# Substitutions in a minibinder against the ferric uptake regulation protein

The target was the ferric uptake regulation protein from Marinifilaceae.

Target sequence: MDLDQRIKDKMMKNNIRPSMPRTRIYKYLLEHRNHPTVDTIYKALQSELFSLSKTTVYNTLALFTDKGLVRAIGIEDKELRYDADLHTHGHFKCVKCHAIFDFELDLDTINLQGLSQFIAEDYHLNVKGVCRNCQEV

Starting minibinder: GEVDVEKIAKEYYYVESEEEEQYLVEGMREVAKLEEDPEIAENIIFAFLDLYPGLIDGSFKEENIDEALEELAEKLGVDVETVKKYYEKFAKAV

Predicted complex (target, then binder):
Amino acid sequence: MDLDQRIKDKMMKNNIRPSMPRTRIYKYLLEHRNHPTVDTIYKALQSELFSLSKTTVYNTLALFTDKGLVRAIGIEDKELRYDADLHTHGHFKCVKCHAIFDFELDLDTINLQGLSQFIAEDYHLNVKGVCRNCQEV
Amino acid sequence: GEVDVEKIAKEYYYVESEEEEQYLVEGMREVAKLEEDPEIAENIIFAFLDLYPGLIDGSFKEENIDEALEELAEKLGVDVETVKKYYEKFAKAV
Repeated sequence: MDLDQRIKDKMMKNNIRPSMPRTRIYKYLLEHRNHPTVDTIYKALQSELFSLSKTTVYNTLALFTDKGLVRAIGIEDKELRYDADLHTHGHFKCVKCHAIFDFELDLDTINLQGLSQFIAEDYHLNVKGVCRNCQEV
Repeated sequence: GEVDVEKIAKEYYYVESEEEEQYLVEGMREVAKLEEDPEIAENIIFAFLDLYPGLIDGSFKEENIDEALEELAEKLGVDVETVKKYYEKFAKAV
């Protein structure tokens, strides 16, 4: 089974009706793993999907997030980034080079003081600072 | 006309039934009838196919559809009211 068929099957499992632009947007996320914005995906896909609108990319990513196919990353001030990697992990943004790094989370070690008797269903950890490459003067 | 709408329906979009395929093909044919330039018609058809899943599953709001149609009209150098007329015909057929 080729990658495109596996993508279509995964979309249907998540109650997302497949289409050419939906398949290509998700495929971009799987292949690049670069935490793209809407604009990044739109520009990357314009040459093969000339008729694709930025609005369609935005609404597609919103649908994917709502249905649990991708995660939205709220680490930027004015826009979302997106991640097809669904396991819970953290994102670090360097304030100097603006790169985004993945890091593993151990949910068993996170102290949810103040949330006693709450049920936590989703975790998002974003950290900002200076990455190891940007610490040298 | 020259746009192979039946091929597009089978290769570029997952349809759930033969009845849906017929409606989708009819919608694409409405555009192909109205737009004399086959390259423009094909681009409009693909743009409407991009919007179609959001139309039927309710994921697109009306203002987002209008924005997409305006964006398409600008890209193609076509009058926006013409593209909106084509969309209305497409949407009624599907």

All structures and changes in binding described here were predicted by computer, and none was measured experimentally.

## The loop beside target Arg17

The first candidate, Y14L, made the modelled interaction stronger. In the loop after the binder's first helix, Tyr14 had rested against target Met12 and Pro18. Leucine kept the Pro18 contact, and its backbone formed a hydrogen bond to target Arg17, so a smaller hydrophobic side chain may have let the loop settle closer. Farther away, binder Glu71 switched its hydrogen bond from target Tyr42 to Thr55, and binder Asn64 lost its bond to target Asn59. This became the working design.

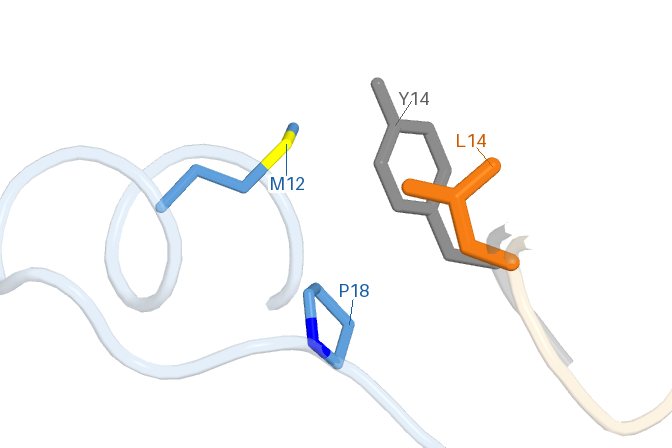
Y14L beside target Met12 and Pro18, with the old side chain in gray, the new one in orange and target residues in blue. These views use one predicted model apiece and draw its polar contacts as dashes; the text goes by what most predictions agree on, which may be fewer bonds.

S17D, in the same loop, left predicted binding about where it was and was not kept. Neither serine nor aspartate made lasting contact with the target. Binder Leu14 and Glu16 lost contacts with target Arg17, apparently at little cost.

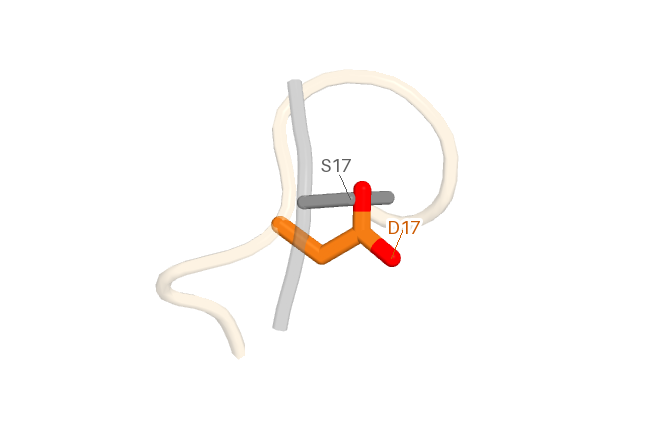
S17D in the binder's loop, with no target residue near enough to be drawn.

## Helix 4 and target Phe50 to Asn59

Combining N64D/L76M/K85E made no appreciable difference to the modelled interaction, and the working design stood. On binder helix 4, Asn64 had leaned on target Asn59, whereas aspartate lay against target Thr55. Methionine at 76 made fuller contact with target Phe50, which leucine had only grazed. Position 85, on helix 5, had no stable partner on the target with either charge.

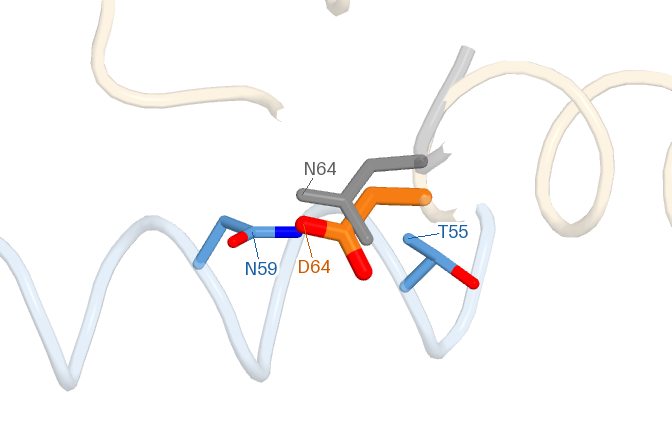
N64D with target Thr55 and Asn59.

E71I brought a large predicted loss and was dropped. Binder Glu71, on helix 4, had sat against target Ser53 while hydrogen bonding to Thr55 and the backbone of Lys54. With isoleucine, the binder could no longer be placed reliably on the target. A carboxylate suits the exposed backbone amides near the start of a helix, and a branched hydrocarbon cannot accept their hydrogen bonds, which probably explains the loss.

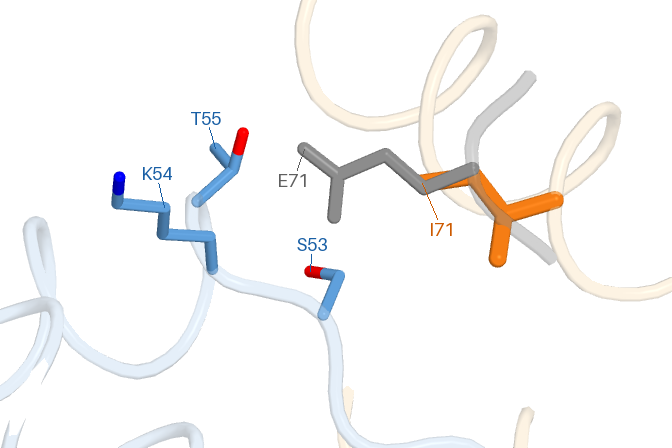
E71I next to target Ser53, Lys54 and Thr55.

## The surface from target Arg17 to Arg22

The pair A47Q/P53L, both on binder helix 3, was expected to help. Binder Pro53 had only brushed target Ser19 and Arg22, while leucine lay against Arg17 and Arg22, whose long aliphatic stems can accommodate a hydrophobic neighbour. Glutamine at 47, like the alanine before it, made only glancing contact. Binder Leu14 and Phe46 picked up target Met12 and Met20, respectively, although binder Asn43, Asp50 and Phe60 gave up contacts. The new leucine packing is a plausible cause, but the substitutions were not tested separately. Both entered the working design.

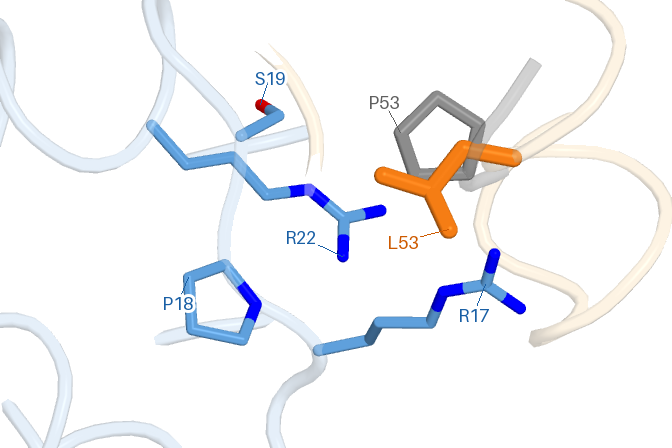
P53L among target Arg17, Pro18, Ser19 and Arg22.

With Y13K, the modelled interaction became much weaker. Binder Tyr13, in the loop after helix 1, had covered target Ser19 and Pro21, and the lysine candidate gave no dependable complex. Aromatic rings stack well on proline, and a flexible, charged chain was presumably a poor replacement, especially near the target's arginines. Tyrosine stayed.

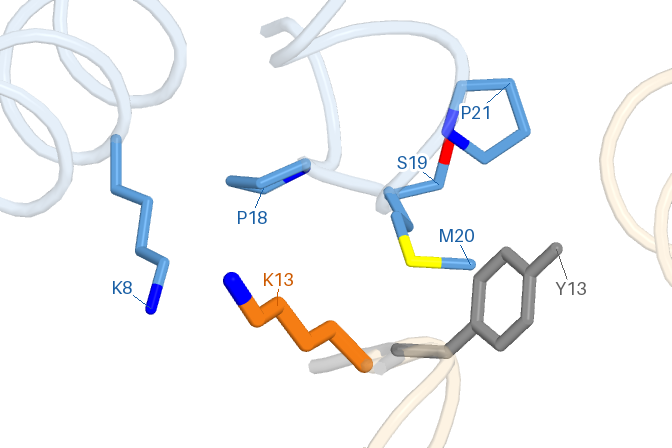
Y13K with target Lys8 and the stretch from Pro18 to Pro21.

## Helix 3 and the loop facing target Thr56

Next came L51I/F60Y/N64G, a predicted gain. In the loop after helix 3, binder Phe60 had only skimmed target Thr55 and Asn59. Tyrosine settled onto target Thr55 and Thr56 and hydrogen bonded to both the side chain and backbone of Thr56. New contacts also appeared between binder Gln47 and target Thr56, binder Asp57 and target Leu63, and the backbone of binder Ser59 and target Asn59. Binder positions 51 and 64 had no persistent contact before or after. The added hydroxyl offers the simplest explanation on this polar surface, though the other changes may have helped shape the loop. All three were carried forward.

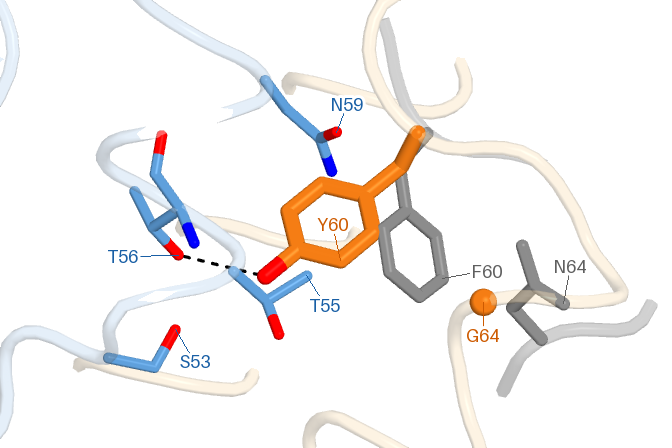
F60Y/N64G facing target Ser53, Thr55, Thr56 and Asn59.

E11D/D57N was expected to hurt badly, and neither substitution was kept. Binder Glu11, on helix 1, had no regular target partner, but Asp57, on helix 3, had formed a salt bridge with target Arg22 and touched Leu63. The candidate had no convincing bound arrangement. Removing the charge from that bridge is the likelier cause, although an effect of E11D cannot be excluded.

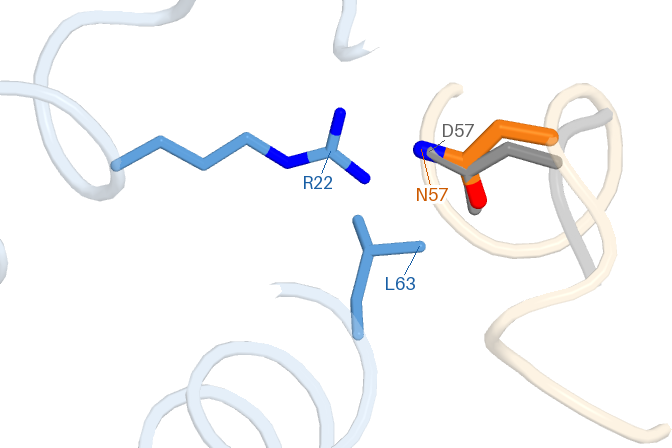
D57N overlaid on the working design's pose, with target Arg22 and Leu63.

Q47M was essentially neutral in the prediction, so glutamine remained. By now binder Gln47 was hydrogen bonding to target Ser53 and Thr56, whereas methionine simply rested on Ser53. Binder Phe46, Asp57 and Tyr60 also shed contacts. The contacts do not explain why this cost so little.

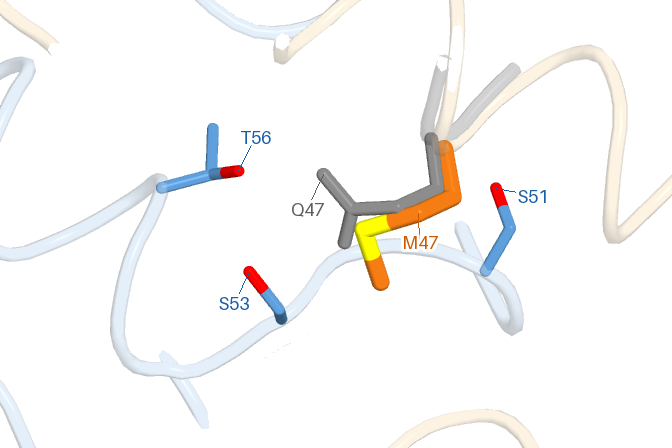
Q47M near target Ser51, Ser53 and Thr56.

The modelled interaction weakened with N43M/Y60F/E71Q, which was set aside. On helix 3, methionine at 43 touched target Phe50 and Ser51 but lacked asparagine's hydrogen bond to the Ser51 backbone. Phenylalanine at 60 lost the bonds to target Thr56 and returned to glancing contact. Glutamine at 71 let go of target Ser53 and Lys54 and scarcely reached Thr55. Each substitution removed hydrogen bonding, so the loss cannot be assigned to any one of them.

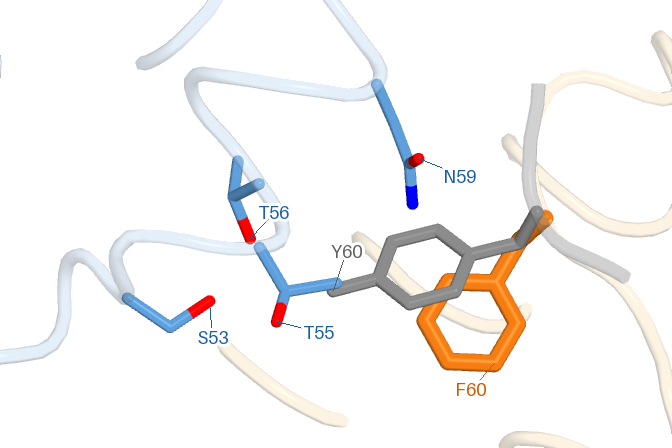
Y60F opposite target Ser53, Thr55, Thr56 and Asn59.

## The rim near target Arg17 and the polar patch at Thr56

V15G/S17D/I45L strengthened the modelled interaction. Binder Val15 had lightly touched target Arg17, and glycine made no lasting contact. Neither did binder position 17 in the same loop or 45 on helix 3, before or after. Binder Tyr12 and Glu16 even lost their packing against target Met20 and Arg17, respectively, so these contacts do not account for the gain. A change in loop shape or internal packing is possible, and S17D alone had been neutral in an earlier background. All three joined the working design.

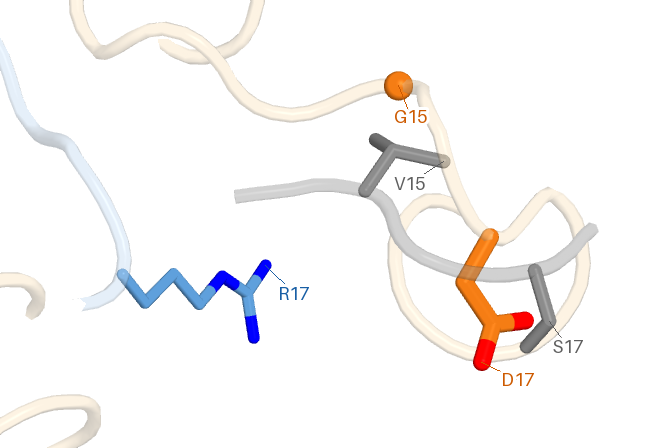
V15G/S17D in the loop near target Arg17.

For E20A/Y60D/E67A, the predicted loss was large, and the working design was unchanged. Alanine at 20, on helix 2, removed a salt bridge to target Arg17. Aspartate at 60 bonded to target Asn59 but gave up tyrosine's hold on Ser53, Thr55 and Thr56, probably because it lacks both the reach and the ring. Binder Glu67, on helix 4, had only grazed target Thr55, so alanine there removed little. Hydrogen bonds from binder Gln47 and Ser59 also disappeared, and a new contact between binder Leu72 and target Ser51 evidently did not compensate.

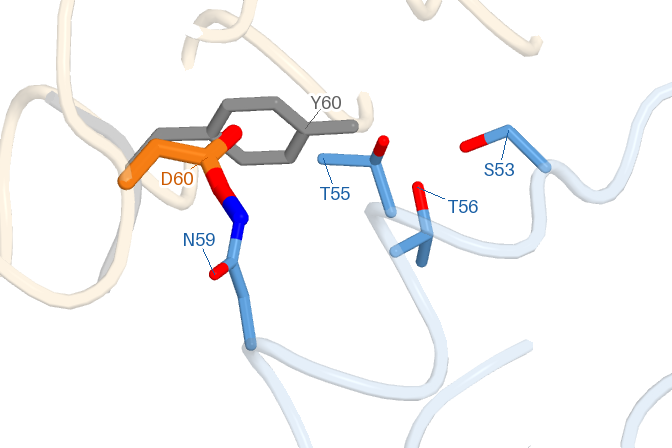
Y60D with target Ser53, Thr55, Thr56 and Asn59.

## The helices against target Pro21, Tyr42 and Phe50 to Thr56

Y12T/E71D/L76I left the modelled interaction far weaker and was discarded. On helix 1, binder Tyr12 had been lying against target Ser19 and Pro21, while threonine hardly reached that surface. Binder Glu71 had hydrogen bonded to target Tyr42 and the Lys54 backbone. Aspartate, with the same charge but one methylene fewer, made only faint contacts, suggesting that length matters here. Isoleucine at 76 kept leucine's contact with target Phe50, making the other two substitutions the more likely causes.

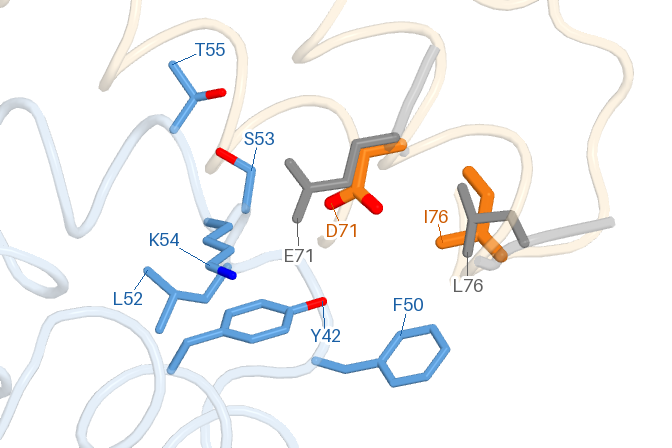
E71D/L76I with target Tyr42, Phe50 and Leu52 through Thr55.

The candidate E20A/D50G/L53K was expected to hurt severely and was not adopted. It gave no trustworthy placement of the binder. Previously, binder Glu20 had paired with target Arg17, binder Asp50 had touched target Thr56, and binder Leu53 had lain against target Arg17 and Arg22. Removing an acid while adding a lysine beside those arginines would plausibly create repulsion, and glycine may also have loosened helix 3.

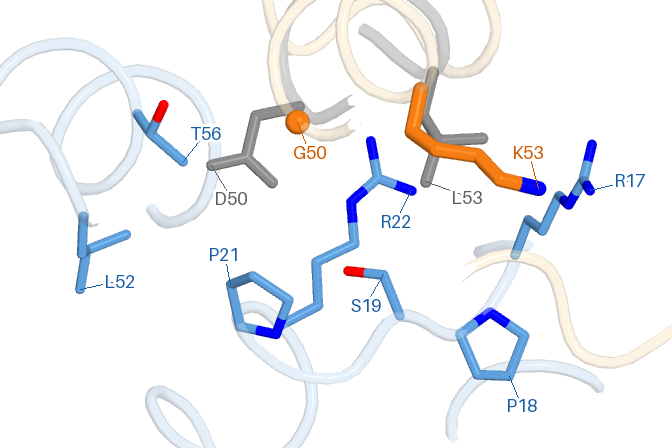
D50G/L53K superimposed on the working design's pose, with target residues including Arg17, Arg22 and Thr56.

D50F/K75V produced a steep predicted loss, and both were rejected. From helix 4, binder Lys75 had lain along target Phe50 and hydrogen bonded to Gln46 and the backbones of Phe50 and Leu52. Valine has neither the length nor the amino group for that, and phenylalanine at 50 might have crowded target Thr56, where aspartate had fitted. No reliable complex emerged to distinguish these possibilities.

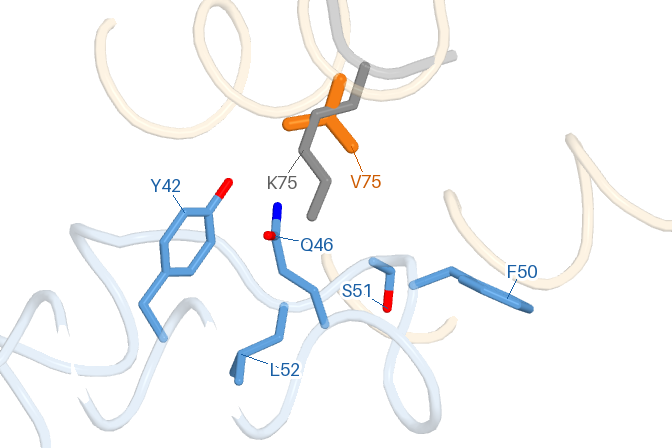
K75V beside target Tyr42, Gln46, Phe50, Ser51 and Leu52.

On its own, E71Y made the modelled interaction much weaker, so glutamate was retained. Tyrosine still hydrogen bonded to target Tyr42 and touched Ser53, but the bond to the Lys54 backbone was gone. Binder Tyr60 also lost its bond to the target Thr56 backbone, and binder Ala68 came away from target Thr55. The ring seems to have disturbed its neighbours while failing to replace the carboxylate's grip on the backbone.

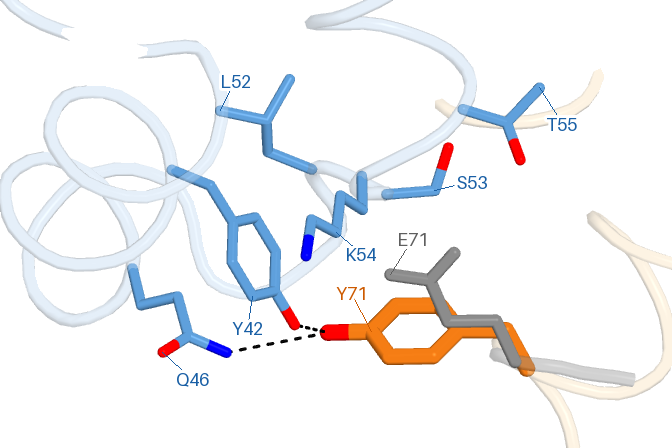
E71Y among target Tyr42, Gln46 and Leu52 through Thr55.

F46L/Y60W/E67I came out as a predicted loss and was not taken up. On helix 3, leucine at 46 only brushed target Met20, against which phenylalanine had packed. Tryptophan at 60 covered target Thr55, Thr56 and Asn59 but made none of tyrosine's hydrogen bonds. Position 67 remained at the fringe of target Thr55. Either the thinner packing or the missing hydroxyl could have been responsible.

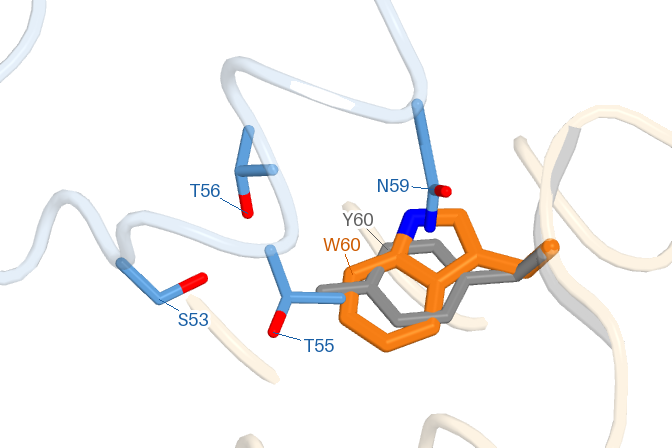
Y60W against target Ser53, Thr55, Thr56 and Asn59.

## The whole interface

The best design was the working design reached with V15G/S17D/I45L. In full it carried Y14L/V15G/S17D/I45L/A47Q/L51I/P53L/F60Y/N64G. Its interface was predicted with confidence, and its modelled interaction was far stronger than that of the starting design.

Final sequence: GEVDVEKIAKEYYLGEDEEEEQYLVEGMREVAKLEEDPEIAENILFQFLDIYLGLIDGSYKEEGIDEALEELAEKLGVDVETVKKYYEKFAKAV

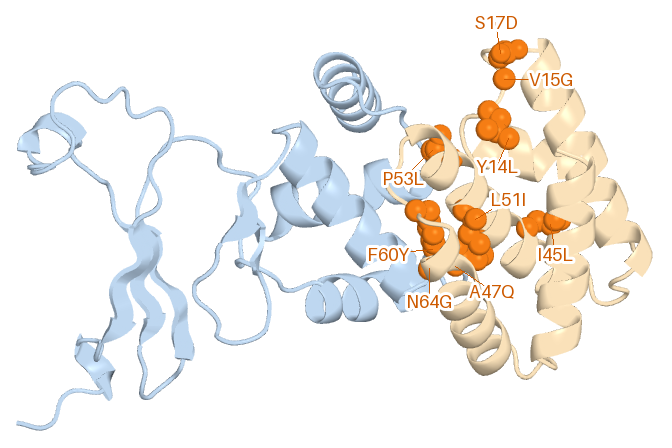
The final complex, with the target in pale blue, the binder in pale orange and side chains that differ from the start as orange spheres.

Along the target's stretch from Phe50 to Thr56, the predictions favored side chains that could both pack and hydrogen bond to exposed backbone. Binder Glu71 had the clearest support: isoleucine and tyrosine each caused a large predicted loss alone, and glutamine and aspartate appeared in losing combinations. Tyrosine at binder position 60 was favored over phenylalanine, tryptophan and aspartate, and lysine at 75 over valine, although those comparisons all included other substitutions. Binder positions 47 and 76 were more forgiving, and both accepted methionine.

Around target Arg17 and Arg22, the favored arrangement was acidic binder residues at 20 and 57, with a leucine at 53 against the arginines. Aromatic residues at binder positions 12 and 46 suited target Ser19, Met20 and Pro21. Binder Tyr13 also appeared worth keeping, though it was not among the final design's steady contacts. Overall, the predictions argued against adding positive charge near the target's arginines, removing the acids paired with them, shrinking the aromatic contacts, or sacrificing hydrogen bonds to the target's backbone at binder positions 71 and 75.